Designing a minibinder against the DifB protein

A tyrosine on a loop of the target, the DifB protein, meets side chains from both helices of a 63-residue minibinder. Around it lie a hydrophobic patch, several lysines and a loop bearing a tryptophan and a glutamate. Every complex described here is a computed model, and every binding outcome is predicted from such models rather than measured.

Target sequence: MPDATDKPGPKPKKPSRAAVAKWERVRAFALDLPGATEEFPWGESVAKIHKKVFVFLGVADGSYPLGVTVKLTDEVTHTHALTAPGAEPAGYGLGRSGWVRIPLEEKGAPSAELLCDWVEESYRTIAPKKRVAELDDTRSG

Starting binder: QPPGSSPASAAYRQARIERLMAELRHIMSMKSAFMDSNDGDEDDQEALEEFEKSLKELLRKLQ

Each step makes one substitution in the running best, initially the starting binder. Residues belong to the binder unless marked as the target's or DifB's.

1. Problem: E23 sits in the first helix. What does E23→V do? Solution: It causes a large predicted loss. Glutamate hydrogen-bonds to target Y64 and Y92 and rests against target A4 and Y64, whereas valine only touches target Y92. The two tyrosine hydroxyls probably need a polar partner, which valine cannot supply. E23 stays.

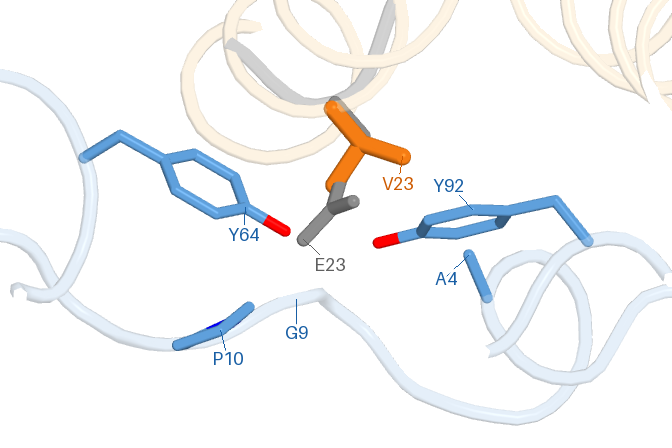
E23→V with target A4, G9, P10, Y64 and Y92, showing the old side chain in gray, the new in orange and target residues in blue. Dashes in these pictures mark polar contacts in a single prediction; a bond that most other predictions lack is treated as absent in the text.

2. Problem: How does R25→V, two positions along, fare? Solution: It scores about level with the running best and is not kept. Valine gives up a salt bridge to target E44 and hydrogen bonds to target S63 but still lies against target W42, while H26 gains contact with target Y92. Arginine's polar links appear dispensable, perhaps because water competes for them.

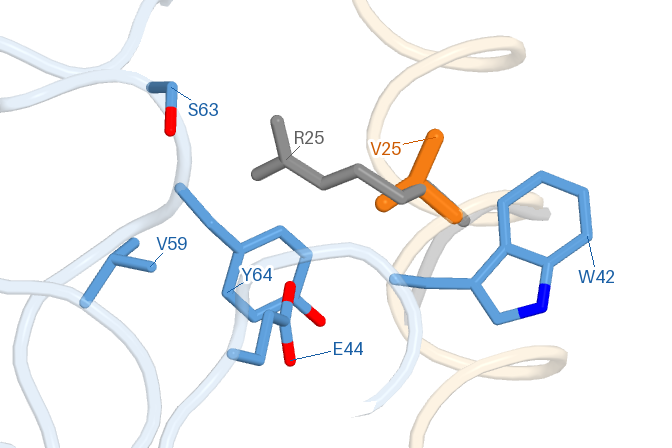
R25→V beside target W42, E44, V59, S63 and Y64.

3. Problem: What comes of adding a hydroxyl in the second helix with A47→S? Solution: Predicted affinity increases. Alanine rests on target G93, whereas serine hydrogen-bonds to the backbone of target Y92. A small polar side chain seems well matched to the exposed backbone of this loop. S47 joins the running best.

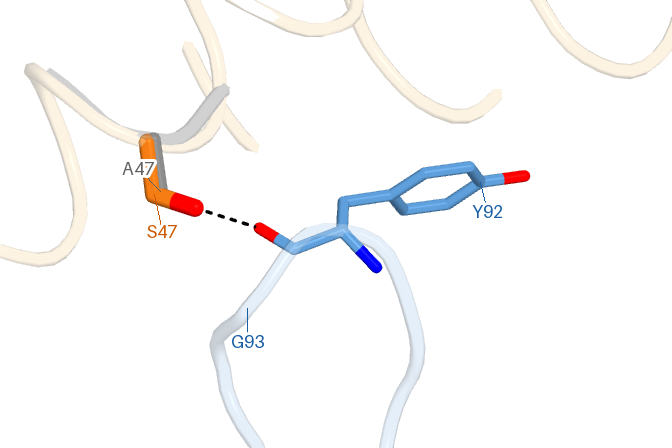
A47→S next to target Y92 and G93.

4. Problem: Q14→R adds positive charge to the first helix. What follows? Solution: The prediction hardly moves, and Q14 stays. Neither side chain makes steady contact with DifB. Elsewhere, R25 stops packing against target E44, at no evident cost.

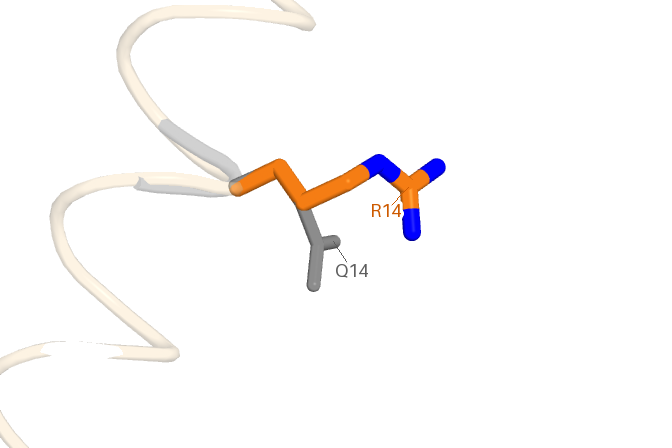
Q14→R, with no target residue near enough to draw.

5. Problem: What happens when S29→W puts a large ring in the first helix? Solution: The variant scores below the running best and is dropped. Serine hydrogen-bonds to the backbone of target P41 and touches target E44. Tryptophan bonds to the backbone of target E44 instead and spreads over DifB's P41, E44, S45, V46, F56, L57 and G58. Although Y12 and R16 also gain backbone hydrogen bonds, E23 loses its packing against target Y64, and R25 loses packing against target E44 and a bond to target S63. The bulk may be unsettling its neighbours, so more contact need not mean a better fit.

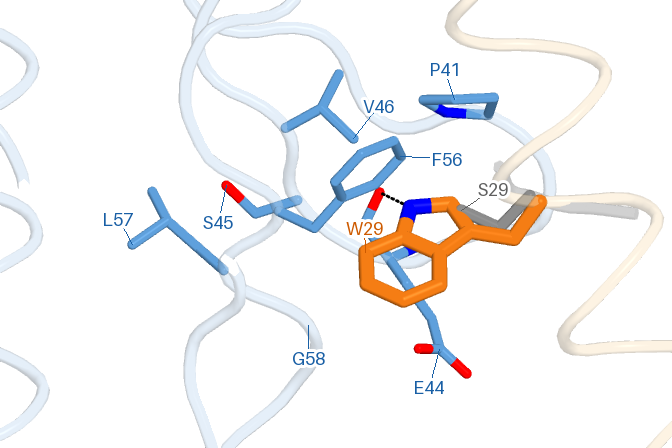
S29→W among target P41, E44, S45, V46, F56, L57 and G58.

6. Problem: What about a smaller side chain there, with S29→A? Solution: It is predicted to be tolerated, though it is not adopted. Alanine still touches target E44 but cannot make serine's bond to target P41, and R25 again loses its packing against target E44. Alongside the tryptophan result, this suggests that small size matters more here than the hydroxyl.

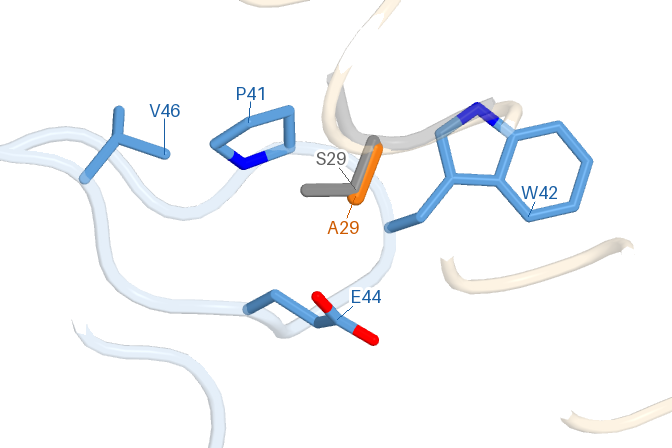
S29→A near target P41, W42, E44 and V46.

7. Problem: D36→G removes a side chain at the end of the first helix. How does the design respond? Solution: Predicted affinity is essentially unchanged, and D36 remains. Aspartate forms a salt bridge with target K48 but also sits near the negative target E39, while glycine merely grazes target K51. Losing an attraction and a repulsion together may cancel out.

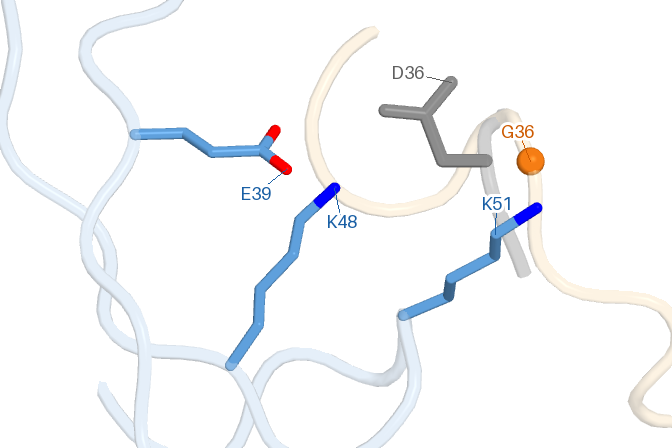
D36→G with target E39, K48 and K51.

8. Problem: What is the effect of I27→R, in the first helix? Solution: Predicted affinity decreases sharply. Both side chains lie against target Y92, but with arginine, A33 loses its backbone hydrogen bond to target K48, F34 leaves target V53 and R25 stops packing against target E44. New contacts from S37 to target K52 and from S47 to target G93 do not compensate. Isoleucine's compact hydrophobic shape probably seats the helix better than a long, charged chain, and it is retained.

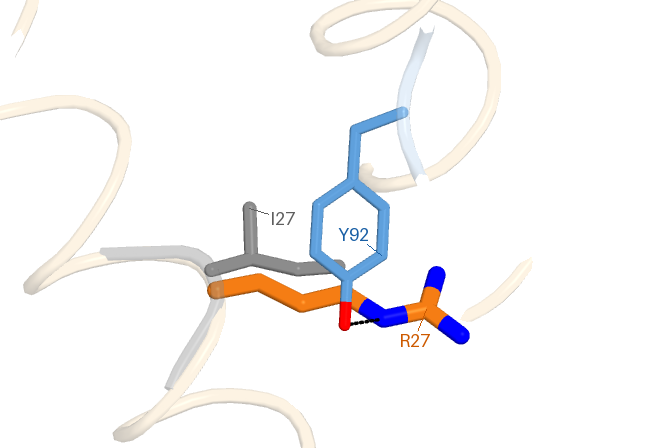
I27→R against target Y92.

9. Problem: D39→K reverses a charge in the loop between the helices. What results? Solution: There is no appreciable predicted gain or loss, so D39 stays. Its salt bridge with target K52 gives way to a hydrogen bond from the binder's backbone to the same lysine. That charge pair apparently adds little or is easily replaced.

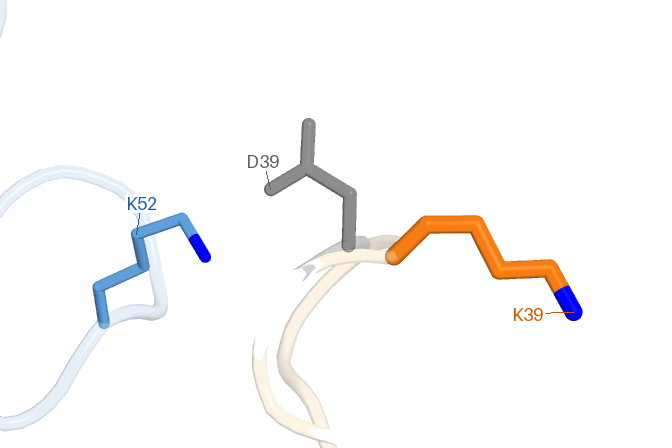
D39→K beside target K52.

10. Problem: How does D44→T, early in the second helix, compare with the running best? Solution: It scores below it and is set aside. Threonine preserves contact with target L94 but lacks aspartate's hydrogen bond to target S97, and R25's packing against target E44 also goes. A hydroxyl on a branched carbon seems a poor stand-in for the carboxylate.

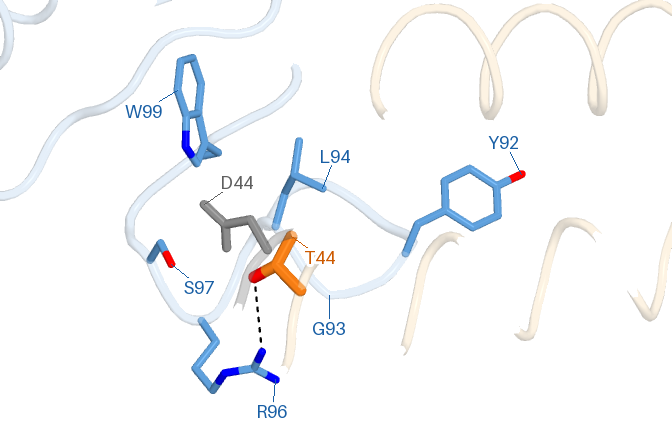
D44→T with target Y92, G93, L94, R96, S97 and W99.

11. Problem: What does D41→Y do in the connecting loop? Solution: It is predicted to be advantageous. Aspartate has no lasting contact with DifB, whereas tyrosine nestles against target K52, V53 and W99 and hydrogen-bonds to the backbone of target V53. D44 also gains a bond to target W99. Tyrosine plausibly suits this spot because it can both cover nonpolar surface and satisfy a backbone group. Y41 is carried forward with S47.

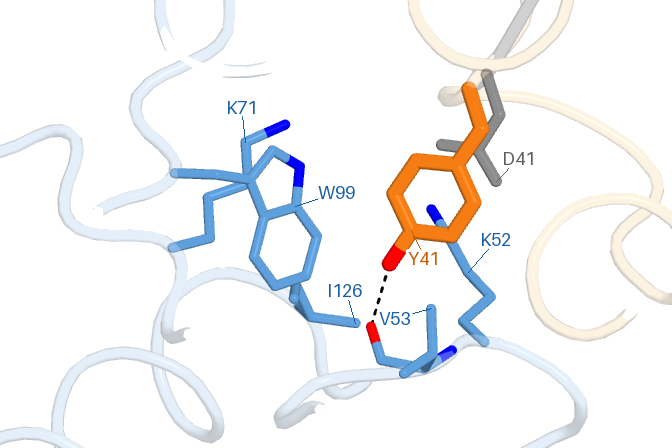
D41→Y among target K52, V53, K71, W99 and I126.

12. Problem: D36→E lengthens the acid ending the first helix. What changes? Solution: The variant scores on a par with the running best and is not kept. Glutamate adds a contact with target K51 but has the same attraction to target K48 and the same proximity to target E39. The balance of charges probably remains much as it is with aspartate.

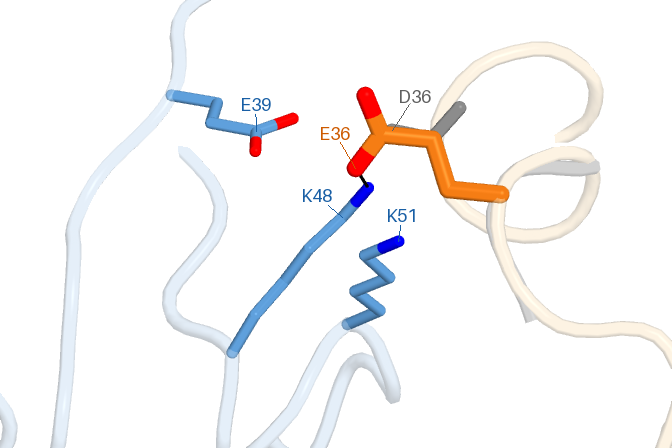
D36→E near target E39, K48 and K51.

13. Problem: How does Q14→R fare now that Y41 is present? Solution: It brings a large predicted loss and is rejected. Position 14 still has no steady partner on DifB, yet A33 and F34 both lose target V53 and A33 loses its bond to target K48, while S54 picks up target Y92. The modelled binder appears to sit differently, but local contacts do not explain why, or why the result differs from step 4.

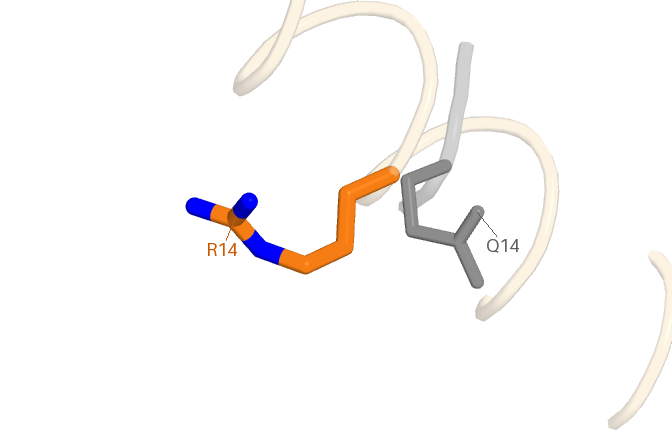
Q14→R with the old binder laid onto the new pose and no target residue close enough to draw.

14. Problem: What about arginine further along that helix, with M21→R? Solution: Predicted affinity holds steady, and M21 stays. Neither residue engages DifB consistently. R25 loses its hydrogen bond to target S63, a link that also looks dispensable in step 2.

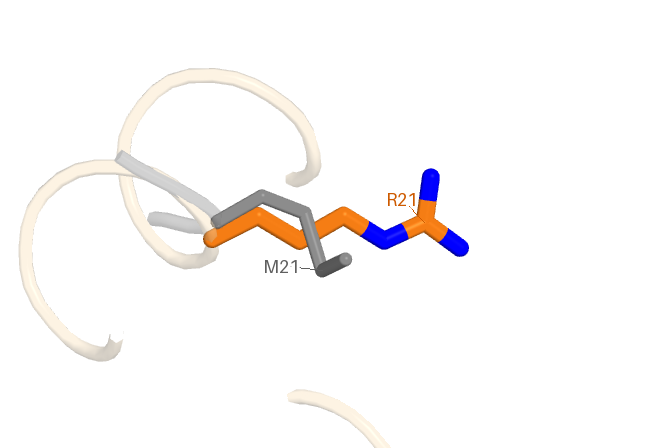
M21→R, with no target residue within drawing range.

15. Problem: I27→A shortens a hydrophobic side chain in the first helix. Where does it rank? Solution: It scores far below the running best, so I27 remains. Alanine still touches target Y92, but A33 loses its packing against target V53, as does Y41 against target V53 and W99. A new salt bridge from E46 to target R96 and contacts from E50 to target Y92 and G93 do not make up the difference. As with arginine, touching the tyrosine seems insufficient without the shape to position the rest of the interface.

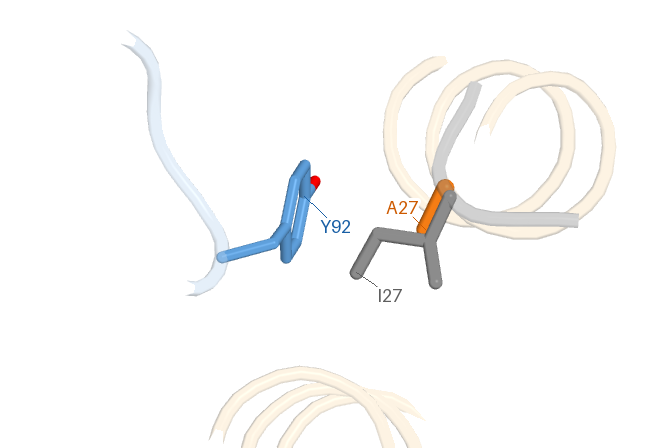
I27→A beside target Y92.

16. Problem: What follows when D44→V makes that second-helix position nonpolar? Solution: The substitution is predicted to be severely damaging and is discarded. Valine retains contact with target L94 but loses the hydrogen bonds to target S97 and W99. Y41 also loses its contact with target K52 and its bond to target V53, and A33 leaves target V53, although E23 gains packing against target Y92. Taken with threonine, this suggests that aspartate's hydrogen bonds anchor this end of the binder.

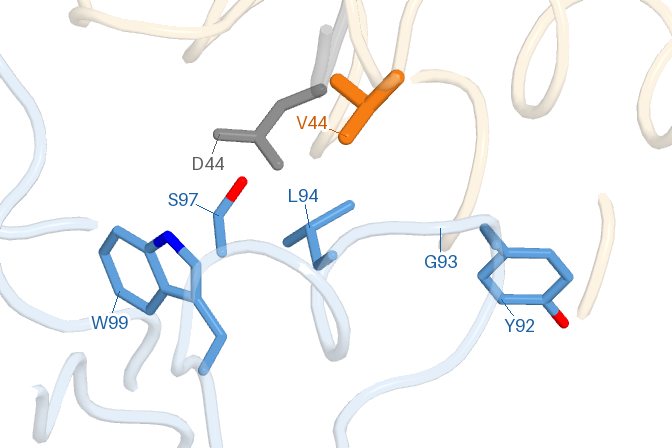
D44→V with target Y92, G93, L94, S97 and W99.

17. Problem: What does S29→A do with Y41 in place? Solution: It is again neutral in the prediction, and S29 stays. Contact with target E44 survives while the bond to the backbone of target P41 disappears, supporting the inference that either small residue fits.

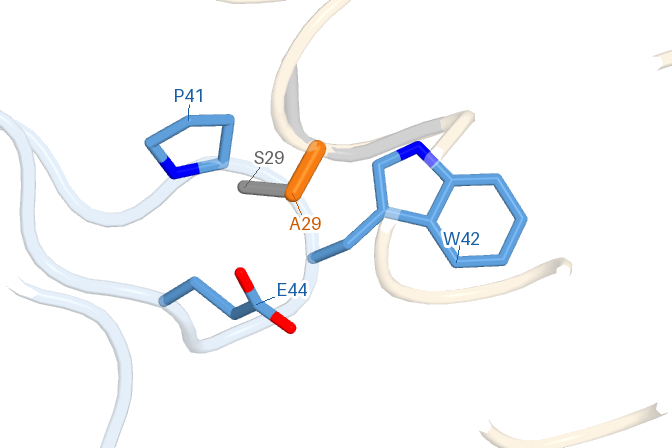
S29→A next to target P41, W42 and E44.

The best design overall carries A47→S and D41→Y. It scores far above the starting binder, and its interface is predicted with confidence.

Final binder: QPPGSSPASAAYRQARIERLMAELRHIMSMKSAFMDSNDGYEDDQESLEEFEKSLKELLRKLQ

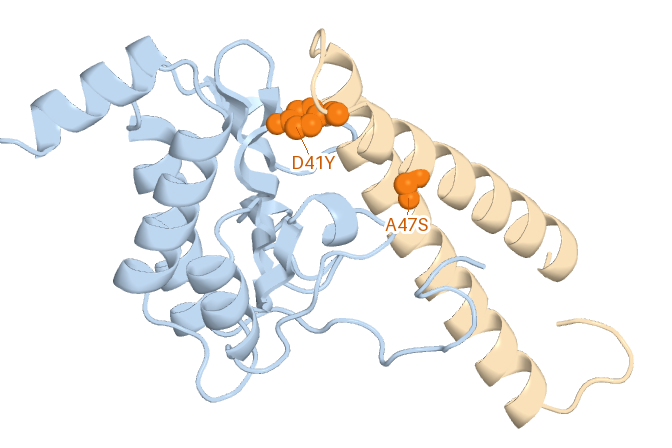
The whole final complex, with the target in pale blue, the binder in pale orange and the side chains from A47→S and D41→Y as orange spheres.

What, then, does DifB want from a binder? Around target Y92, the predictions favor a hydrogen-bonding glutamate at binder position 23, a branched hydrophobic isoleucine at 27 and a serine at 47 that reaches the loop's backbone. Near target V53, S97 and W99, they favor tyrosine at 41 and aspartate at 44. M30, A33, F34 and L48 cover the hydrophobic surface between these regions. They are not substituted here, but several large predicted losses coincide with A33 or F34 leaving target V53.

Position 29 does best when small, while 21, 25, 36 and 39 tolerate the replacements tried. The predictions argue against valine at 23, alanine or arginine at 27, tryptophan at 29, and threonine or valine at 44. They also disfavor arginine at 14 once Y41 is present, so a substitution that looks harmless in one design needs checking again in the next.